# Side-chain substitutions in a minibinder against a phage head closure protein

A tryptophan on a β-strand, with arginines nearby, marked the site where a 76-residue minibinder was modelled against a phage head closure protein from Staphylococcus.

Target sequence: MAYHFNNRIKIVERVSSGPMPNSYEEKIIAEPWADIKTIQGNEYLGSGFKASEIPIRFIIRYREGINSKQRIKWKDLDFNIESVQNDNGLNRTLTIYGKAYK

Starting binder sequence: SFPPIDEAMDLLLKMKPGSYRFEDKDGNTMFIDKNGDPMATLNGKVFNLALVVPASELMKILDRLAEEFVREVRSQ

Here is the predicted structure of the unmutated complex.
């Protein structure tokens, strides 16, 4: 399968940064090279996405520790991770479904 | 832990196209080609690392090659 791992992204997680309530900082979990796919065509039509939402698939090489509690930063956009899929269960690539808000 | 392949690709892509080649003791290589593509040779087969995930039997070789390459570049 051909990919385009030509975009560097940051996967981050919000962690407590001190004793005060609501005192948080952002920890970088990984900075993988990603193949980035916009959602188009029939996938977009059934989705229920609002015009203010930007749904994107990020394909990266397989790694442990990536989950939906984390976020992705790319091109000044911040994406919530909706799901993480181990493609075909092969431990070769992950497809991460992300959604940014305008 | 960060996979060494991502750091290896970052280092390769910052180099001038066609300017760098690393070779391990087994003849496996990591290099930036004249088109600016990050490349590896694994057991005689050539892969464009931006386009292809090698088959499972080559992944251990790639991980070790990438780790050695990163270590070599960082030590310079």

All structures and effects on binding described here came from computation, not experiment. Each design made one substitution in the parent sequence, meaning the best binder up to that point.

## Helix 1 and the loop beside the target's N-terminus

The first design changed Leu13 to Gln in the binder's helix 1, where leucine rested against target Trp33. Predicted affinity was essentially unchanged. Glutamine also lay against the indole, suggesting that this contact did not require a fully hydrophobic side chain.

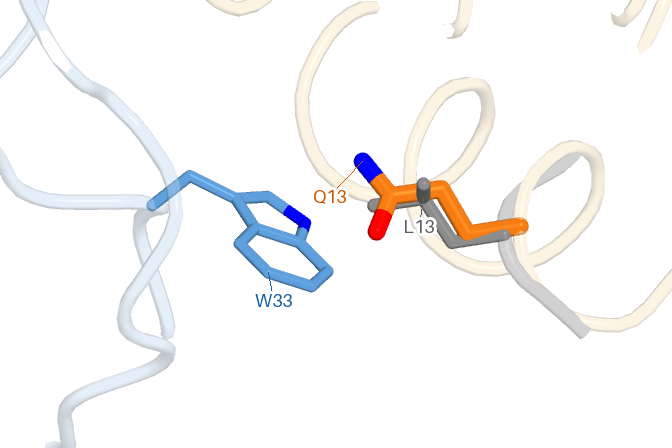
Leu13 to Gln beside Trp33, with the old side chain in gray, the new one in orange and the target in blue. In every panel, a dashed line is a polar contact in that particular model; some don't hold up in repeat predictions, and the text doesn't count them.

Binder Val53, in the loop preceding helix 2, packed against target Tyr3, Phe5 and Arg92 and made a backbone hydrogen bond to that arginine. Changing Val53 to Phe lowered predicted affinity. The complex could not be modelled reliably, perhaps because the ring was too large for the space.

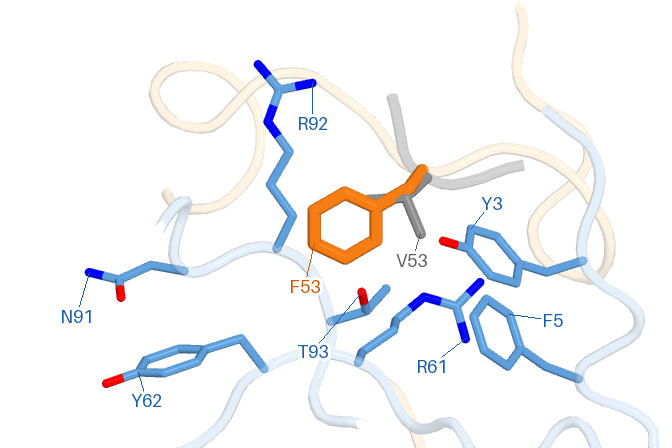
Val53 to Phe among target residues including Tyr3, Phe5 and Arg92.

Leu51 to Gln altered a loop residue whose backbone was hydrogen-bonded to that of target Tyr3. The substitution was predicted to stabilize the complex and entered the parent sequence. The same bond persisted, so the contacts did not explain the gain, although a polar amide may have suited the surroundings better.

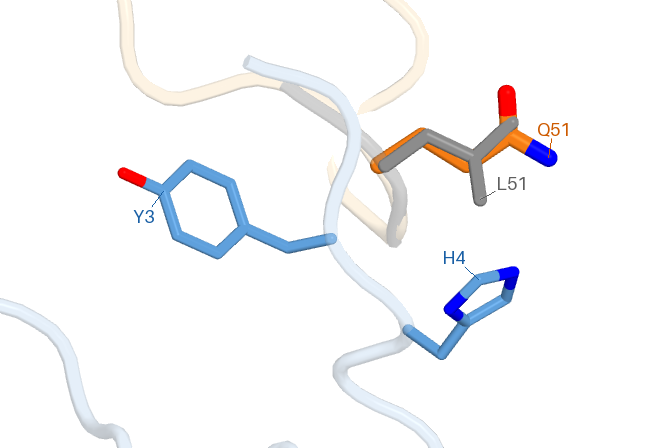
Leu51 to Gln beside target Tyr3 and His4.

In this parent sequence, the backbone of binder Pro54 hydrogen-bonded to target Arg92. With Pro54 to Tyr, predicted affinity fell. No dependable binding geometry emerged; proline's rigidity may have helped shape the loop.

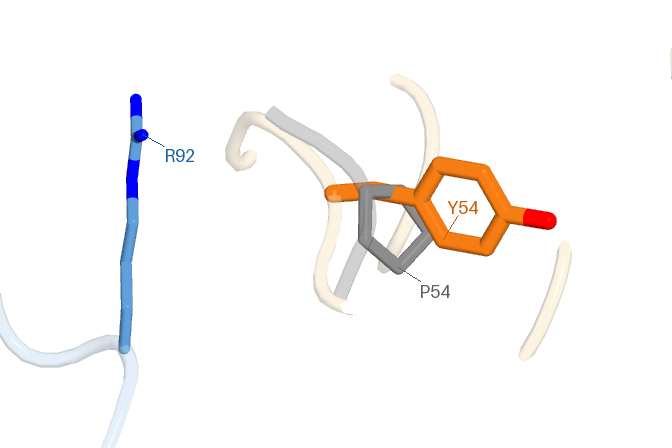
Pro54 to Tyr beside target Arg92.

## The binder's N-terminal residues and the loop at target Phe5

Phe2 to Tyr added a hydroxyl to a binder residue that had touched target Ile29 and Ala30 at the start but had no consistent partner in the current parent sequence. Predicted affinity stayed level. Tyrosine reached target Ala30, a contact that apparently added little.

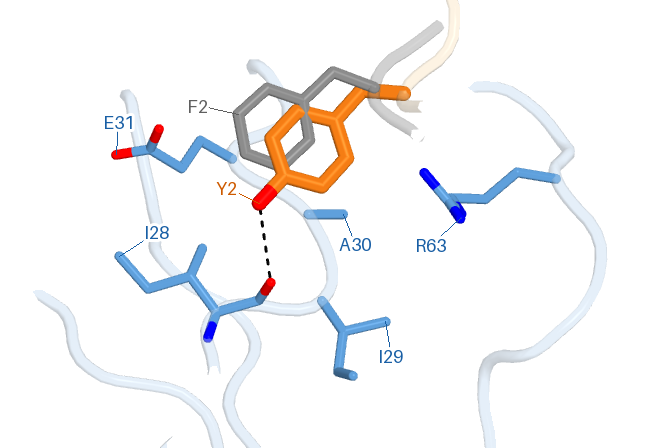
Phe2 to Tyr near target Ile28, Ile29, Ala30, Glu31 and Arg63.

Asp6, in helix 1, lay against target Pro32 and Trp33 and hydrogen-bonded to the tryptophan through both its backbone and its side chain. Asp6 to Pro was predicted to destabilize the complex severely, and the binder's placement became uncertain. Proline lacks the carboxylate that bonded to the target backbone and can also distort a helix, either of which could explain the loss.

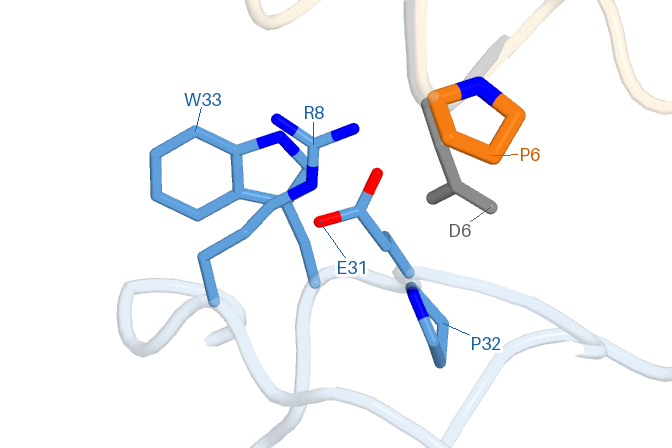
Asp6 to Pro, overlaid on the earlier design's pose, with target Arg8, Glu31, Pro32 and Trp33.

Ala50 to Val enlarged a loop residue paired, backbone to backbone, with target Phe5. The predicted effect was neutral. Valine kept the bond and added packing against target His4 and Phe5, evidently without net benefit.

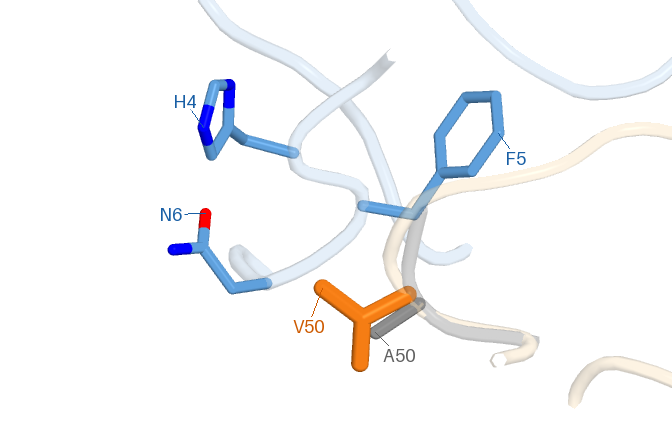
Ala50 to Val alongside target His4, Phe5 and Asn6.

Val53 to Gln replaced the valine that sat among target Tyr3, Phe5 and Arg92. This design had lower predicted affinity and no trustworthy pose. Together with the phenylalanine result, it suggested that the position favored a compact, nonpolar side chain.

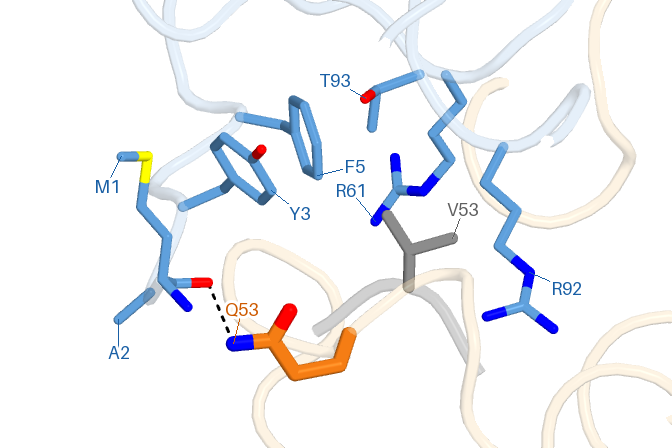
Val53 to Gln with target residues including Tyr3, Phe5 and Arg92.

## The helix face against target Trp33

Binder Met9 leaned on target Trp33, and the next design changed Met9 to Asp. Predicted affinity dropped sharply, and the arrangement of the chains was unresolved. A short, charged side chain probably gave up the packing and was costly to bury beside the indole.

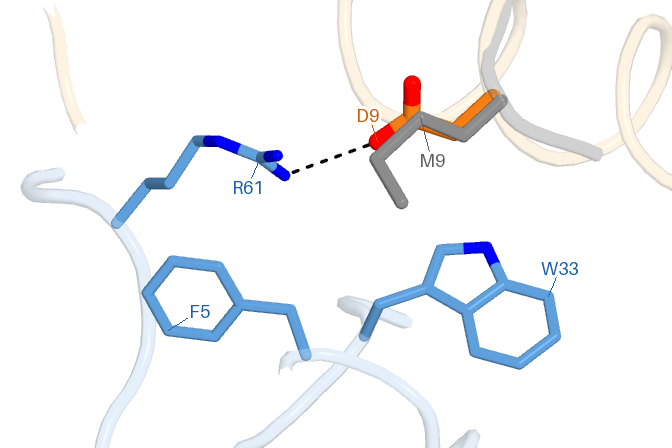
Met9 to Asp near target Phe5, Trp33 and Arg61.

Met9 to Tyr put an aromatic ring at the same contact with target Trp33. It was predicted to destabilize the complex, though less than aspartate had. With no reliable structure, the cause remained tentative: a rigid ring may have fitted less well than flexible methionine.

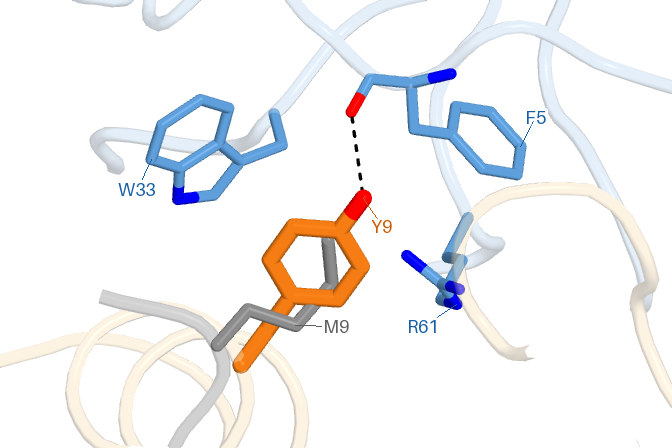
Met9 to Tyr near target Phe5, Trp33 and Arg61.

One helical turn along, Leu13 to Lys replaced the leucine touching target Trp33. Predicted affinity hardly moved. Lysine preserved the contact, as glutamine had, presumably because the methylene groups of either could stand in for leucine.

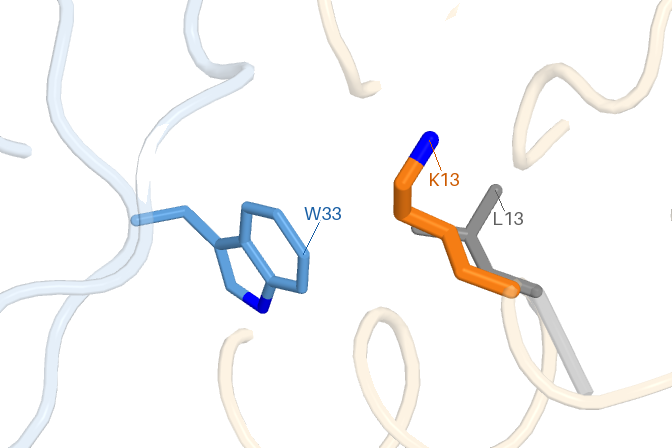
Leu13 to Lys beside target Trp33.

## The binder's loop and helix 2

Ala50 to Gly removed the methyl group from the residue bonded to the backbone of target Phe5. The complex was predicted to be about as stable as before. Glycine retained the bond, as valine had, implying that this position contributed mainly through its backbone.

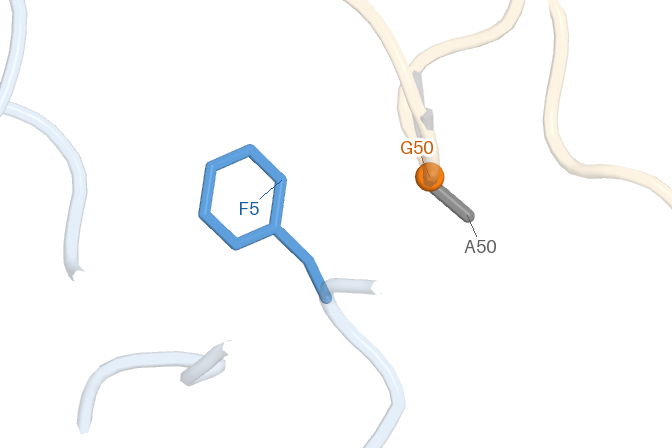
Ala50 to Gly beside target Phe5.

The neighboring Leu49 made a backbone hydrogen bond to target Arg61. Changing Leu49 to Trp reduced predicted affinity, and the binder could not be placed with confidence. The bulky indole may have displaced the loop from the arginine.

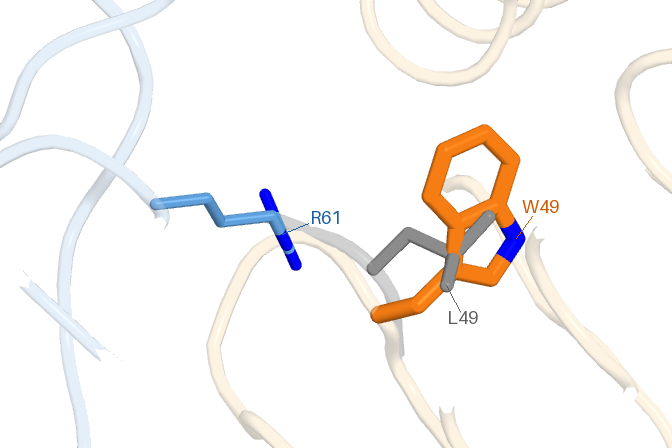
Leu49 to Trp beside target Arg61.

Met59 to Gln altered a helix 2 residue with no persistent target contact. Predicted affinity was higher, and this design became the parent sequence. Glutamine made no steady contact either, so the interface offered no explanation; an effect within the binder was possible.

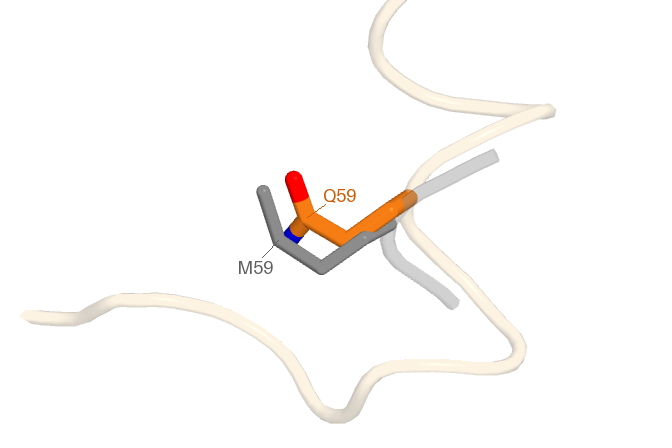
Met59 to Gln, with no target residue near enough to be drawn.

Binder Ala55, in the loop, only grazed target Arg92. Ala55 to Ser made no appreciable difference to predicted affinity. Serine remained just as peripheral, and its hydroxyl apparently found no useful partner.

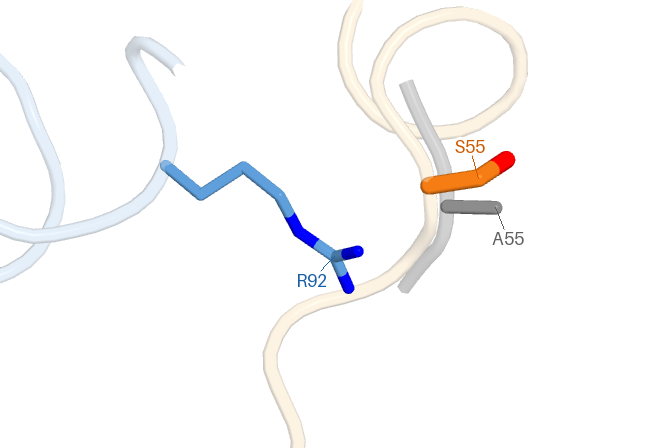
Ala55 to Ser near target Arg92.

## Contacts with target Arg8, Arg63 and Tyr3

Asp10 to Glu lengthened a helix 1 side chain that packed against target Arg8 and formed a salt bridge with it. The substitution was predicted to stabilize the complex and was carried forward. Glutamate kept the salt bridge but packed against target Trp33 instead, its extra methylene plausibly letting it serve both partners. Elsewhere, binder Phe2 gained contact with target Ile28, while binder Ser1 lost a backbone hydrogen bond to target Arg63.

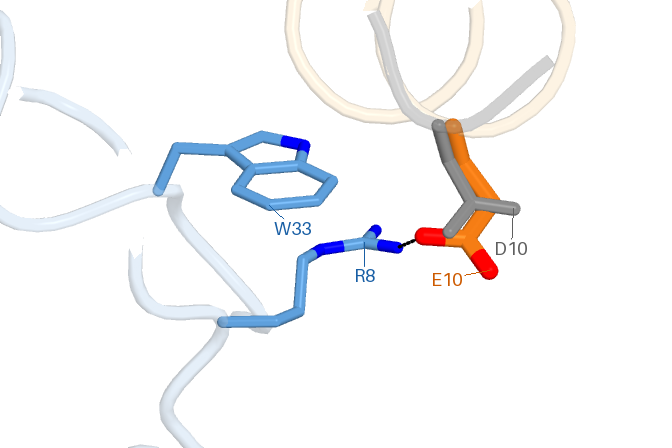
Asp10 to Glu with target Arg8 and Trp33.

Pro3, in the binder's N-terminal loop, rested against target Arg63. Pro3 to Asp raised predicted affinity and joined the parent sequence. Aspartate only brushed that arginine, but binder Glu7 gained a salt bridge with target Arg8. The benefit may therefore have been indirect, arising from an adjustment at the start of helix 1.

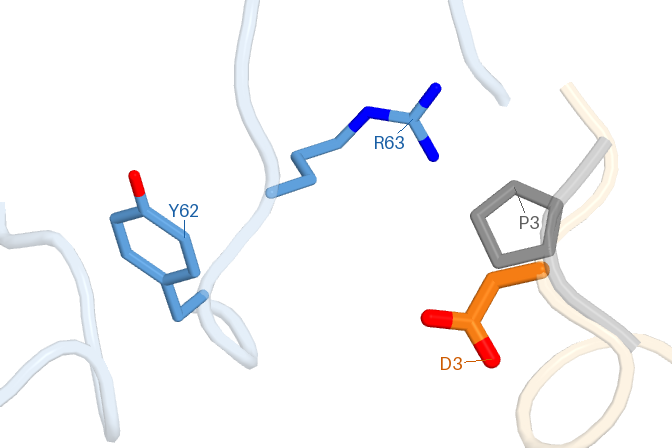
Pro3 to Asp near target Tyr62 and Arg63.

Gln51 to Trp replaced the loop residue whose backbone paired with that of target Tyr3. Predicted affinity was far lower. Tryptophan packed against target Tyr3 and His4, but the backbone hydrogen bond disappeared, suggesting that accommodating the ring pulled the loop out of alignment.

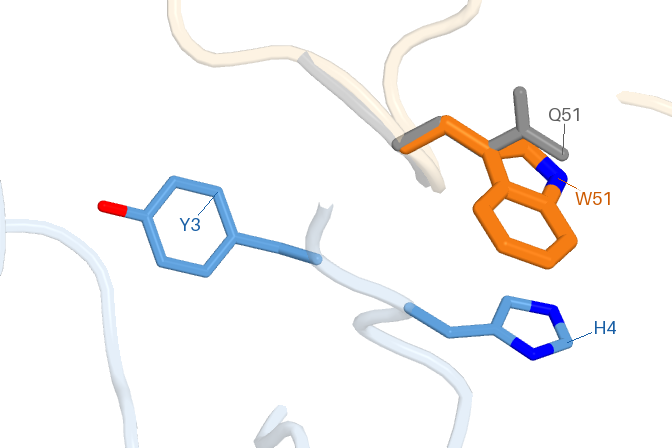
Gln51 to Trp beside target Tyr3 and His4.

## The interface as a whole

The best design combined Pro3 to Asp, Asp10 to Glu, Leu51 to Gln and Met59 to Gln. Its predicted affinity was much higher than that of the starting binder, and its interface was modelled with confidence.

Final binder sequence: SFDPIDEAMELLLKMKPGSYRFEDKDGNTMFIDKNGDPMATLNGKVFNLAQVVPASELQKILDRLAEEFVREVRSQ

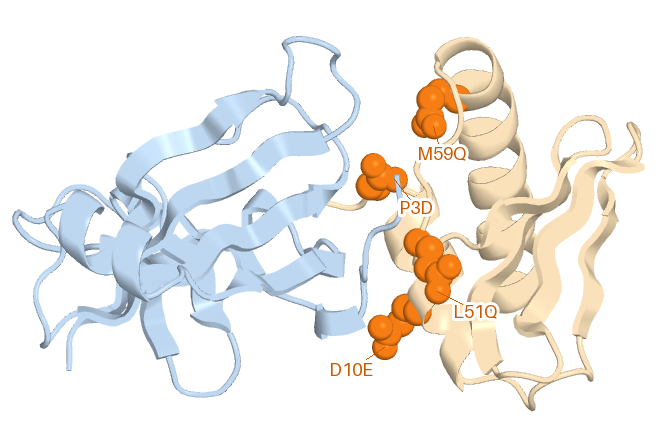
The final complex, with the target in pale blue, the binder in pale orange and side chains that differ from the start as orange spheres.

The predictions favored a binder that held this target with both a helix and a loop. On helix 1, they favored Asp6 hydrogen-bonding to target Trp33 and a flexible, nonpolar Met9 against its ring. Glutamate was preferred to aspartate at position 10, where it touched the tryptophan and joined binder Glu7 in pairing with target Arg8. Position 13 accepted leucine, glutamine or lysine.

In the loop, binder residues 49 to 54 supplied backbone hydrogen bonds to target Tyr3, Phe5, Arg61 and Arg92. The favored side chains were leucine at 49, polar glutamine at 51, compact valine at 53 and proline at 54, while positions 50 and 55 tolerated the small alternatives tried. Binder Asp3 and Gln59 were also preferred, despite making little or no target contact.

The predictions argued most strongly against proline at binder position 6, aspartate at 9 and tryptophan at 51. They also disfavored glutamine at 53 and the aromatic replacements at 9, 49, 53 and 54. Preserving the backbone hydrogen bonds and the close fit around them appeared to matter more than adding bulk.